Interviewer: The target is an elicitin from Pythium oligandrum: MFTKTLVAFAALAAVSSAATCTDEQFSDSIIKLTPAIGSVSGCTADSGFSMIPPTGLPTNDQYKKMCKSTNCKTLIKEIKDANVADCELDFSKLLPGSVPLNVYVLANNFDFVCAVVGSA

The starting design is a 69-residue minibinder: DEIQKIIKKIKKIKKAIAALKKLLNIAKGKGGKDGDDRLVRFLEALIKFLEKFLRKKEEELRELQEQEQ

Structure prediction before any mutation:
């Protein structure tokens, strides 16, 4: 039995401390994510996770549904391929009540999260 | 070069605005006036933000073009 789970948690915590995107990074990220727009509504329909407008990270139940959704898998691949900046997208200036979201972290952790929730 | 990079970026910004306007139209008009008001307000604000960013890039392009003269 392996007891080495502590290392994985430390790595995730370090990544989530990234700075808020500058206006340039924010605009570049939105532009780069334009090809992914077609997959956003389908992923929301399959999972309940709303990226537009942002509501924060998916819940565990939403992750389980996203891991089985072709639309969500396509969305994640399109975000990875967009090569967006590792920074917090702060949508609160656009829509009050929005939670910042680092889509770089969302996309790059997806396969790991799916391995964890899929094996449970 | 720098001018080519900014022209490419302006083109990408215009494409992003067009795609978001298409999504905005779907959110506003297909099913009714009260569609998803939060989504509509979010998209309108995002489009305005990108239009401001586009104007900044168009000014940068003009400045670079003046330097070549």
């Amino acid at each position: 039995m392996f007891t080495k789970t502590l290392v994985a948690f430390a790595a995730l915590a370090a990544v989530s401390s990234a700075a808020t995107c500058t206006d340039e990074q924010f605009s570049d990220s939105i532009i780069k994510l334009t090809p992914a727009i077609g997959s956003v509504s389908g992923c929301t329909a399959d999972s309940g996770f709303s990226m537009i407008p942002p509501t924060g990270l998916p819940t565990n139940d939403q992750y389980k549904k996203m891991c089985k959704s072709t639309n969500c898998k396509t969305l994640i691949k399109e975000i990875k391929d967009a090569n967006v900046a590792d920074c917090e997208l702060d949508f609160s200036k656009l829509l009050p009540g929005s939670v910042p979201l680092n889509v770089y972290v969302l996309a790059n952790n997806f396969d790991f999260v799916c391995a964890v929730v899929g094996s449970a | 070069d720098e001018i080519q990079k900014i022209i490419k970026k302006i083109k990408k910004i215009k494409k992003a605005i067009a795609a978001l306007k298409k999504l905005l139209n779907i959110a506003k008009g297909k099913g009714g006036k009260d569609g998803d008001d939060r989504l509509v307000r979010f998209l309108e604000a995002l489009i305005k933000f990108l239009e401001k960013f586009l104007r900044k890039k168009e000014e940068e392009l003009r400045e670079l073009q003046e330097q070549e003269q």

Where do they meet?

Designer: Two binder helices cover a largely hydrophobic patch that includes target Phe26, Ile30, Ile31, Thr34, Ile37, Ile52, Phe91, Leu94 and Leu95. Binder lysines pair with the target's acidic Glu24 and Asp28. Every structure and outcome here is computed, and none is measured.

Interviewer: Binder Leu20 rests against target Ile37. Is Leu20Gln an improvement over the start?

Designer: No, it's predicted to be on par, so the start remains the current lead. Glutamine only grazes target Ile30 and Ile37, while binder Ala16 loses target Thr34 and binder Phe53 loses target Ile31.

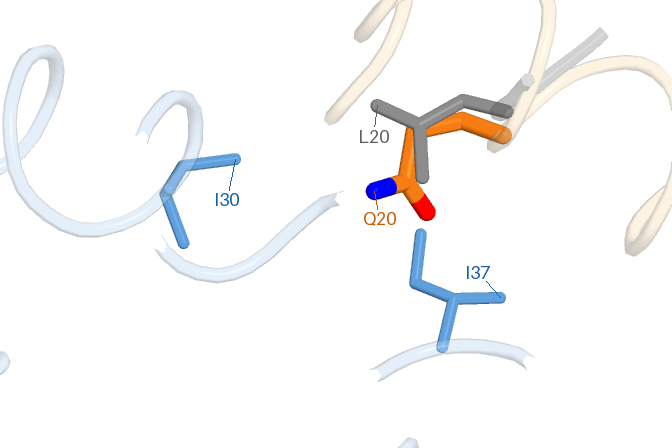
Leu20Gln is shown with the old side chain in gray, the new one in orange, and target Ile30 and Ile37 in blue. In every panel, a dashed line is a polar contact in that particular model; the text goes by what most predictions agree on, which may be fewer bonds.

Interviewer: Binder Ile13 touches target Ile31, Leu23 grazes target Ile37, and Phe49 covers target Phe26, Ser27 and Leu94. What would Ile13Thr + Leu23Gln + Phe49Leu do?

Designer: Predicted binding improves, making this the current lead. Threonine keeps target Ile31, glutamine settles against target Ile37, and leucine holds target Phe26 and Leu94. Neighboring contacts shift too, and no single swap can take the credit.

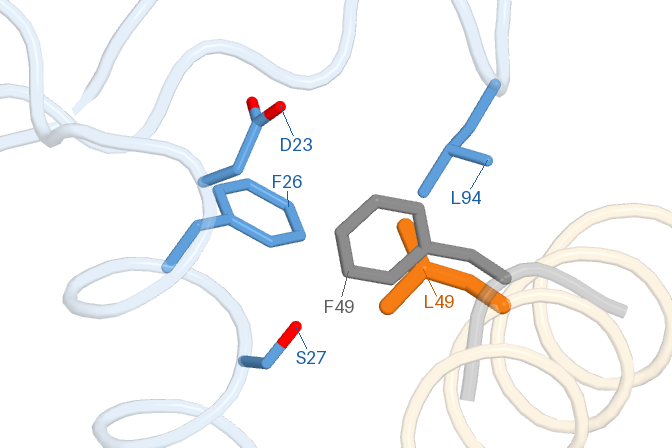
Phe49Leu is shown with target Asp23, Phe26, Ser27 and Leu94.

Interviewer: Binder Ala19 just reaches target Thr34. Does Ala19Met diminish binding?

Designer: No, it is predicted to be undiminished. Methionine lies against target Thr34 and Pro35, perhaps too peripherally to help. Ties leave the current lead unchanged.

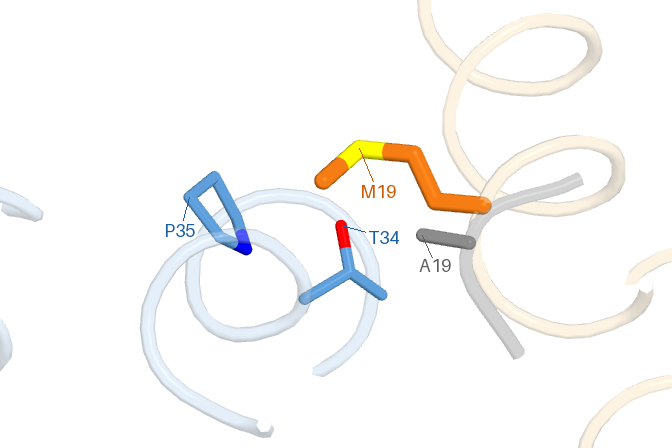
Ala19Met is shown with target Thr34 and Pro35.

Interviewer: Binder Lys22 has no lasting target contact. Does Lys22Arg enhance binding?

Designer: No, predicted binding is essentially unaltered. Arginine keeps the charge and likewise finds no partner.

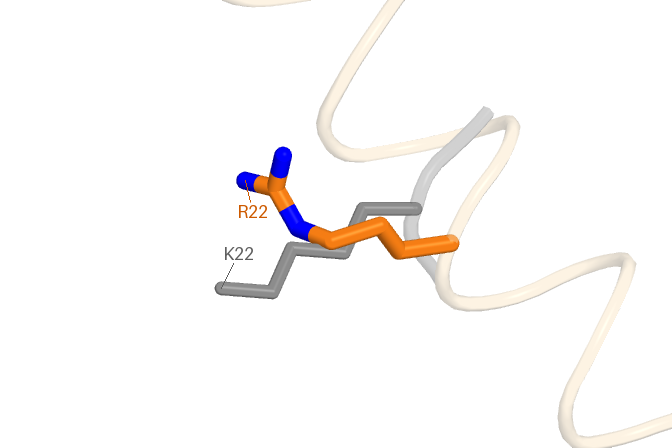
Lys22Arg is shown with no target residue nearby.

Interviewer: Binder Leu46 sits against target Ile30. True or false: Leu46Ser would favor binding.

Designer: True, by prediction, and it joins the current lead. Serine only brushes target Ile30 and Leu94. Binder Phe42 trades target Pro54 for Leu94, and binder Lys9 loses its salt bridge to target Glu24. A smaller side chain may let the helix settle differently, though the contacts don't clearly explain the gain.

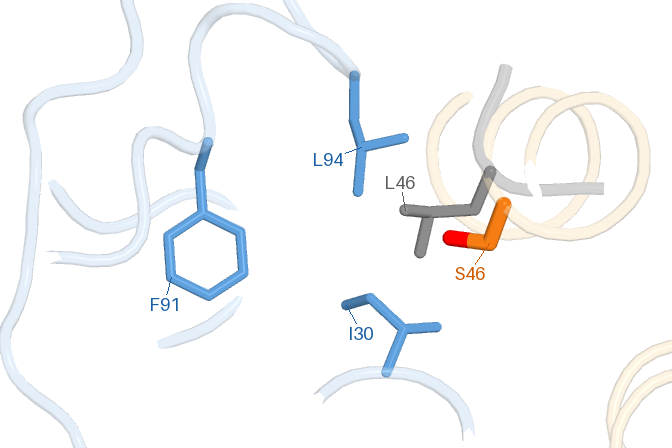
Leu46Ser is shown with target Ile30, Phe91 and Leu94.

Interviewer: Binder Gln4 lies outside the interface. Is Gln4Met an improvement?

Designer: No, the design is modelled as on par. Methionine doesn't engage the target either.

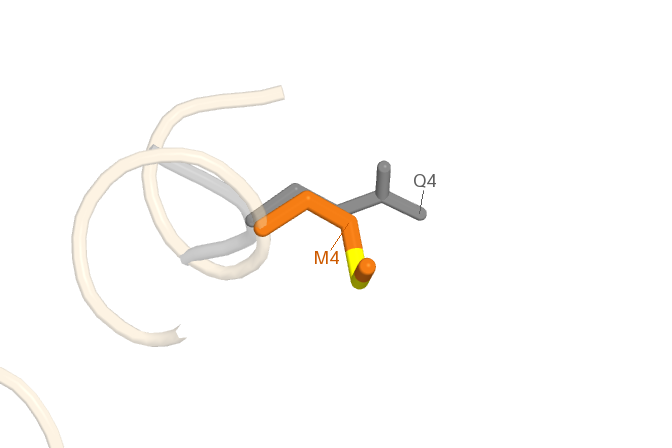
Gln4Met is shown with no target residue nearby.

Interviewer: Binder Phe42 nestles among target Ile52, Phe91, Leu94 and Leu95. Suppose Phe42Ala were introduced?

Designer: Binding is expected to weaken, so phenylalanine stays. Alanine touches only target Pro53, and a methyl group probably cannot fill the hydrophobic space the ring occupies.

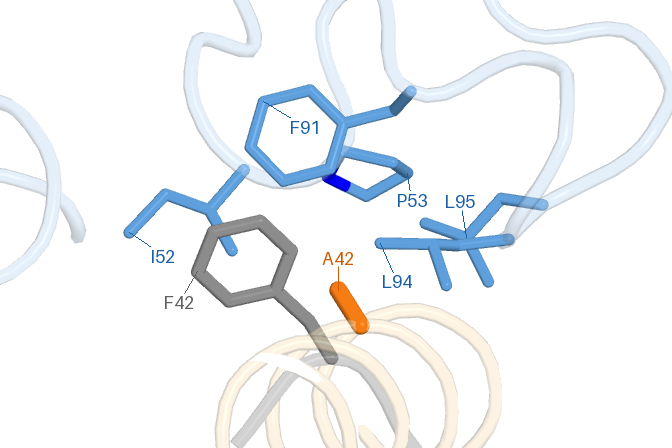
Phe42Ala is shown with target Ile52, Pro53, Phe91, Leu94 and Leu95.

Interviewer: Binder Leu49 contacts target Phe26 and Leu94. Is binding diminished with Leu49Gln?

Designer: No, predicted binding holds level. Glutamine keeps both contacts, adds target Ile30, and hydrogen-bonds to target Asp23 and Ser27, while binder Phe42 loses target Leu94. The new bonds may only repay the cost of stripping water from the amide.

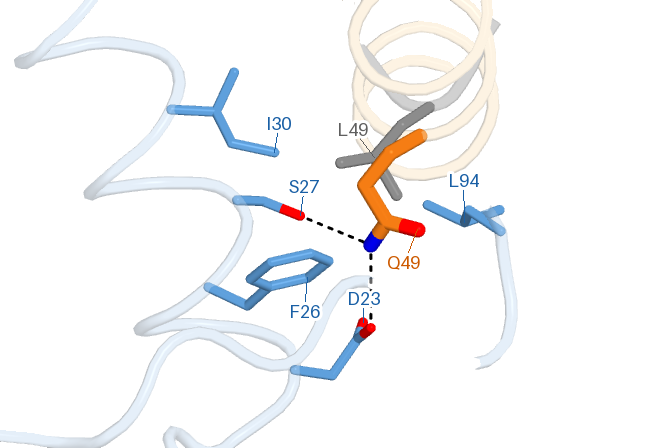
Leu49Gln is shown with target Asp23, Phe26, Ser27, Ile30 and Leu94.

Interviewer: Binder Thr13 touches target Ile31, Ala16 meets target Ile31 and Thr34, and Gln23 now skims target Ile37 and Gly38. Does Thr13Met + Ala16His + Gln23Met enhance binding?

Designer: No, predicted binding is greatly diminished, and the design is dropped. No reliable bound arrangement emerges. Histidine may be too bulky where alanine faces the target helix, but that swap isn't isolated.

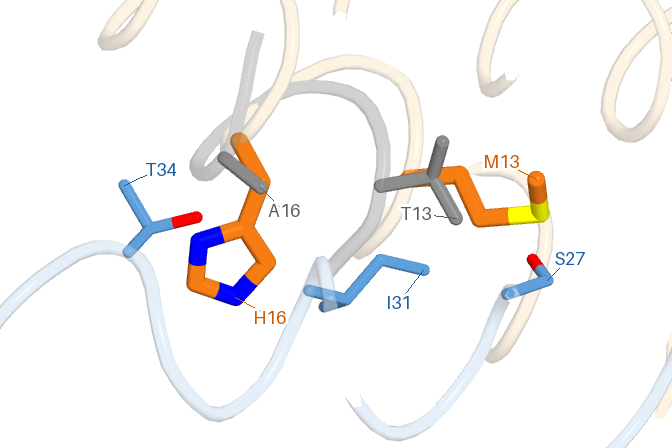
Ala16His + Thr13Met is shown with target Ser27, Ile31 and Thr34.

Interviewer: Back to binder Leu49, against target Phe26 and Leu94. True or false: Leu49His would favor binding.

Designer: False; computed binding is about the same. Histidine retains both contacts and hydrogen-bonds to target Ser27, and binder Lys9 regains target Glu24. This position seems to tolerate polar groups that preserve the packing.

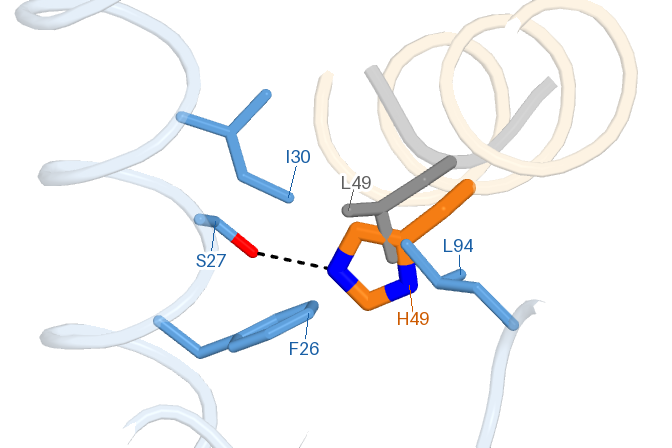
Leu49His is shown with target Phe26, Ser27, Ile30 and Leu94.

Interviewer: Binder Arg41 leans on target Leu95. Is Arg41Tyr an improvement?

Designer: No, it's on par in the predictions. Tyrosine spreads over target Leu94, Leu95 and Pro96, but this edge may be too exposed to reward extra coverage.

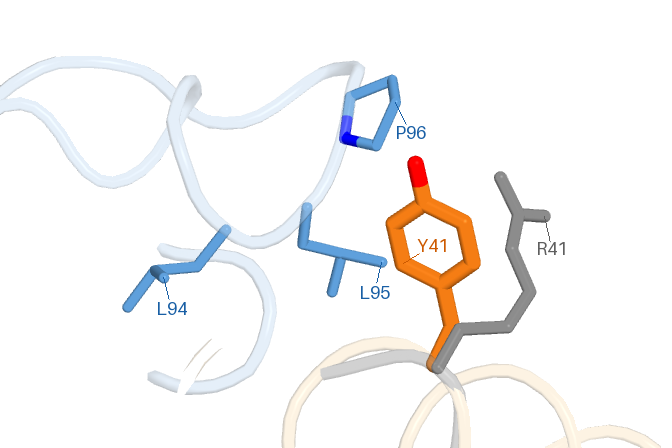
Arg41Tyr is shown with target Leu94, Leu95 and Pro96, with the old binder laid onto the new pose.

Interviewer: Binder Lys57 forms a salt bridge with target Glu24. What would happen with Lys57Arg?

Designer: Predicted binding weakens sharply, so lysine stays. The bridge survives, but binder Leu50 loses target Ser27 and binder Phe53 loses target Glu24. Arginine's larger head may displace the helix, although these changes hardly explain so large a drop.

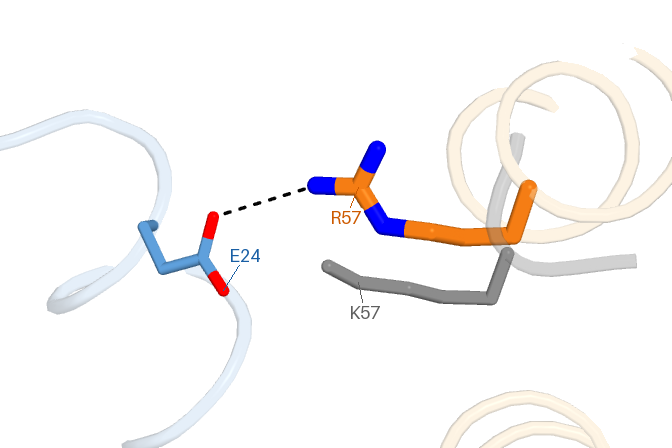
Lys57Arg is shown with target Glu24.

Interviewer: Binder Glu58 has no stable partner on the target. Does Glu58Gln diminish binding?

Designer: No, modelled binding is much the same. Glutamine has no partner either, so this charge appears dispensable.

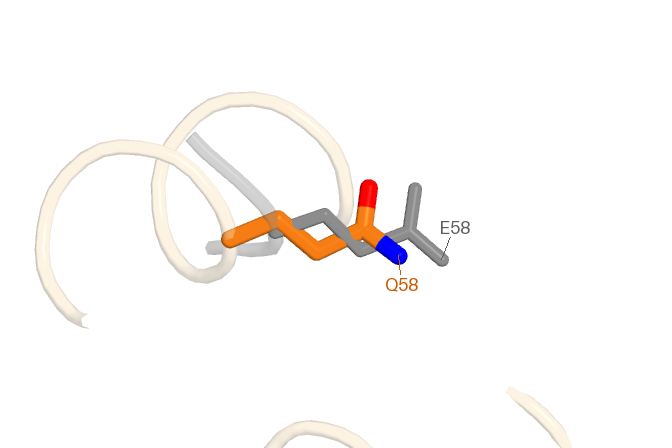
Glu58Gln is shown with no target residue nearby.

Interviewer: Binder Gln4, Lys22 and Glu66 all lack persistent target contacts. Does Gln4Met + Lys22Arg + Glu66Ala enhance binding?

Designer: No, it is predicted to be essentially unaltered, presumably because the replacements also stay out of the interface.

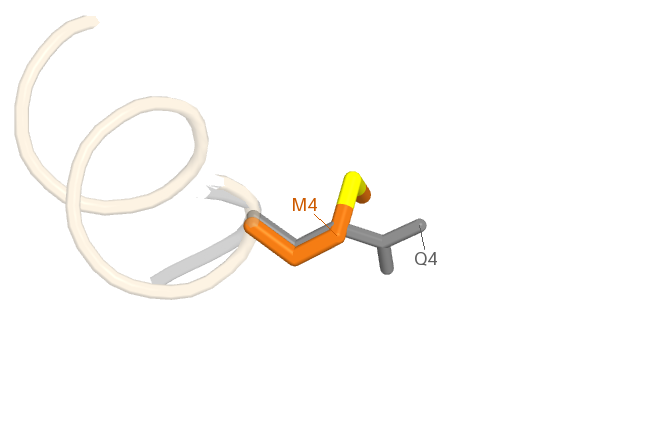
Gln4Met is shown without any neighboring target residue.

Interviewer: Binder Arg41 touches target Leu95, Leu50 meets target Ser27, Ile30 and Ile31, and Phe53 covers target Glu24, Ser27 and Ile31. True or false: Arg41Ile + Leu50Tyr + Phe53Tyr would favor binding.

Designer: False; it is predicted to disfavor binding strongly and isn't kept. The binder can't be placed with confidence. The tyrosines may crowd the target helix or bury unpaired hydroxyls, but the swaps' effects can't be separated.

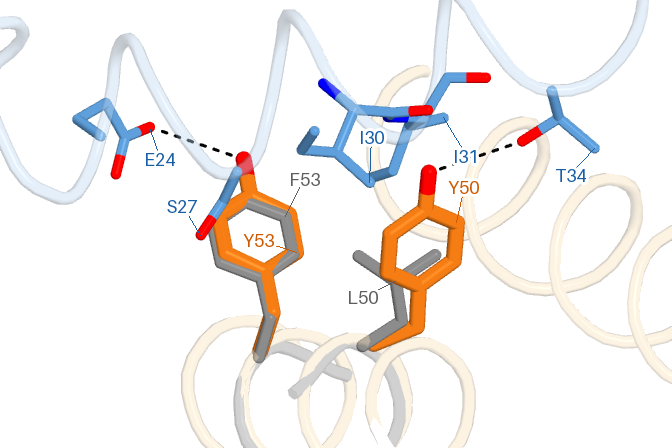
Leu50Tyr + Phe53Tyr is shown with target Glu24, Ser27, Ile30, Ile31 and Thr34.

Interviewer: Binder Lys9 pairs with target Asp28, Ala16 touches target Ile31 and Thr34, and Lys57 pairs with target Glu24. Is Lys9Ala + Ala16Pro + Lys57Glu an improvement?

Designer: No, it's a large predicted step backward and is discarded. There is no trustworthy complex to inspect. Any swap could contribute: alanine removes a charge, proline disrupts helices, and glutamate could repel target Glu24.

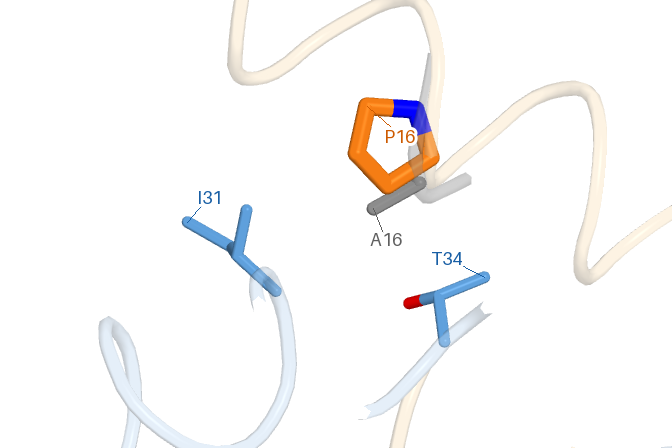
Ala16Pro is shown with target Ile31 and Thr34.

Interviewer: Binder Ser46 brushes target Ile30 and Leu94. Suppose Ser46Thr were introduced?

Designer: Little change in binding is expected, so serine stays. Threonine makes the same light contacts, and binder Phe42 regains target Pro54. Either small side chain seems to fit.

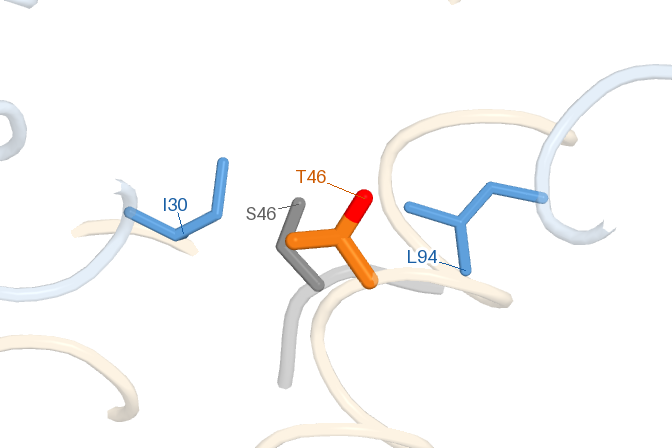
Ser46Thr is shown with target Ile30 and Leu94.

Interviewer: In the current lead, binder Leu20 rests on target Thr34. Does Leu20Gln diminish binding here?

Designer: No, predicted binding is enhanced, and the swap is kept. Glutamine hydrogen-bonds to target Thr34 and lies against it and Ile37. Binder Gln23 bonds to target Thr34's backbone, binder Phe42 reaches target Ile37, and binder Lys9 recovers target Glu24. Since this swap is neutral in the starting design, the intervening changes probably position the amide to make its bond.

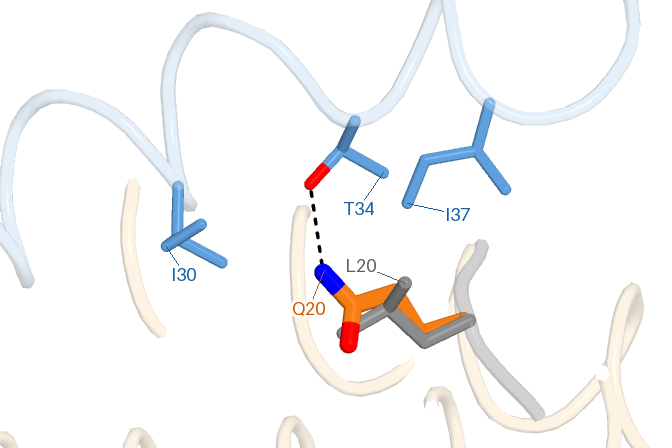
Leu20Gln is shown with target Ile30, Thr34 and Ile37.

Interviewer: Which design is best overall?

Designer: The one carrying Ile13Thr + Leu20Gln + Leu23Gln + Leu46Ser + Phe49Leu. It is predicted to bind far better than the start, with a confidently modelled interface.

Its sequence is: DEIQKIIKKIKKTKKAIAAQKKQLNIAKGKGGKDGDDRLVRFLEASIKLLEKFLRKKEEELRELQEQEQ

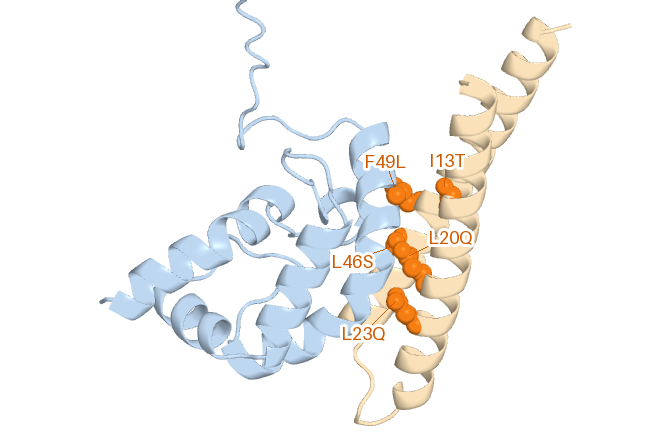
The final complex is shown with the target in pale blue, the binder in pale orange, and side chains that differ from the start as orange spheres.

Interviewer: What does this target want from a binder?

Designer: The predictions favor a hydrophobic core with polar edges. Binder position 42 wants a large nonpolar group, here phenylalanine against target Ile37, Ile52, Phe91, Leu94 and Leu95. Binder Leu50 and Phe53 cover the target helix around Ser27 and Ile31, with binder Thr13 and Ala16 alongside. Binder position 46 prefers serine or threonine to leucine, while 49 accepts leucine, glutamine or histidine against target Phe26.

At one edge, binder Gln20 and Gln23 hydrogen-bond to target Thr34. At the other, binder Lys9 and Lys57 meet the target's acidic patch at Glu24 and Asp28.

The predictions disfavor alanine at binder position 42 and arginine at 57. Histidine or proline at 16 and tyrosines at 50 and 53 are suspect, though only from combined swaps. Extra peripheral contacts and distant changes bring little, but a neutral interface swap can be worth revisiting once its neighbors change.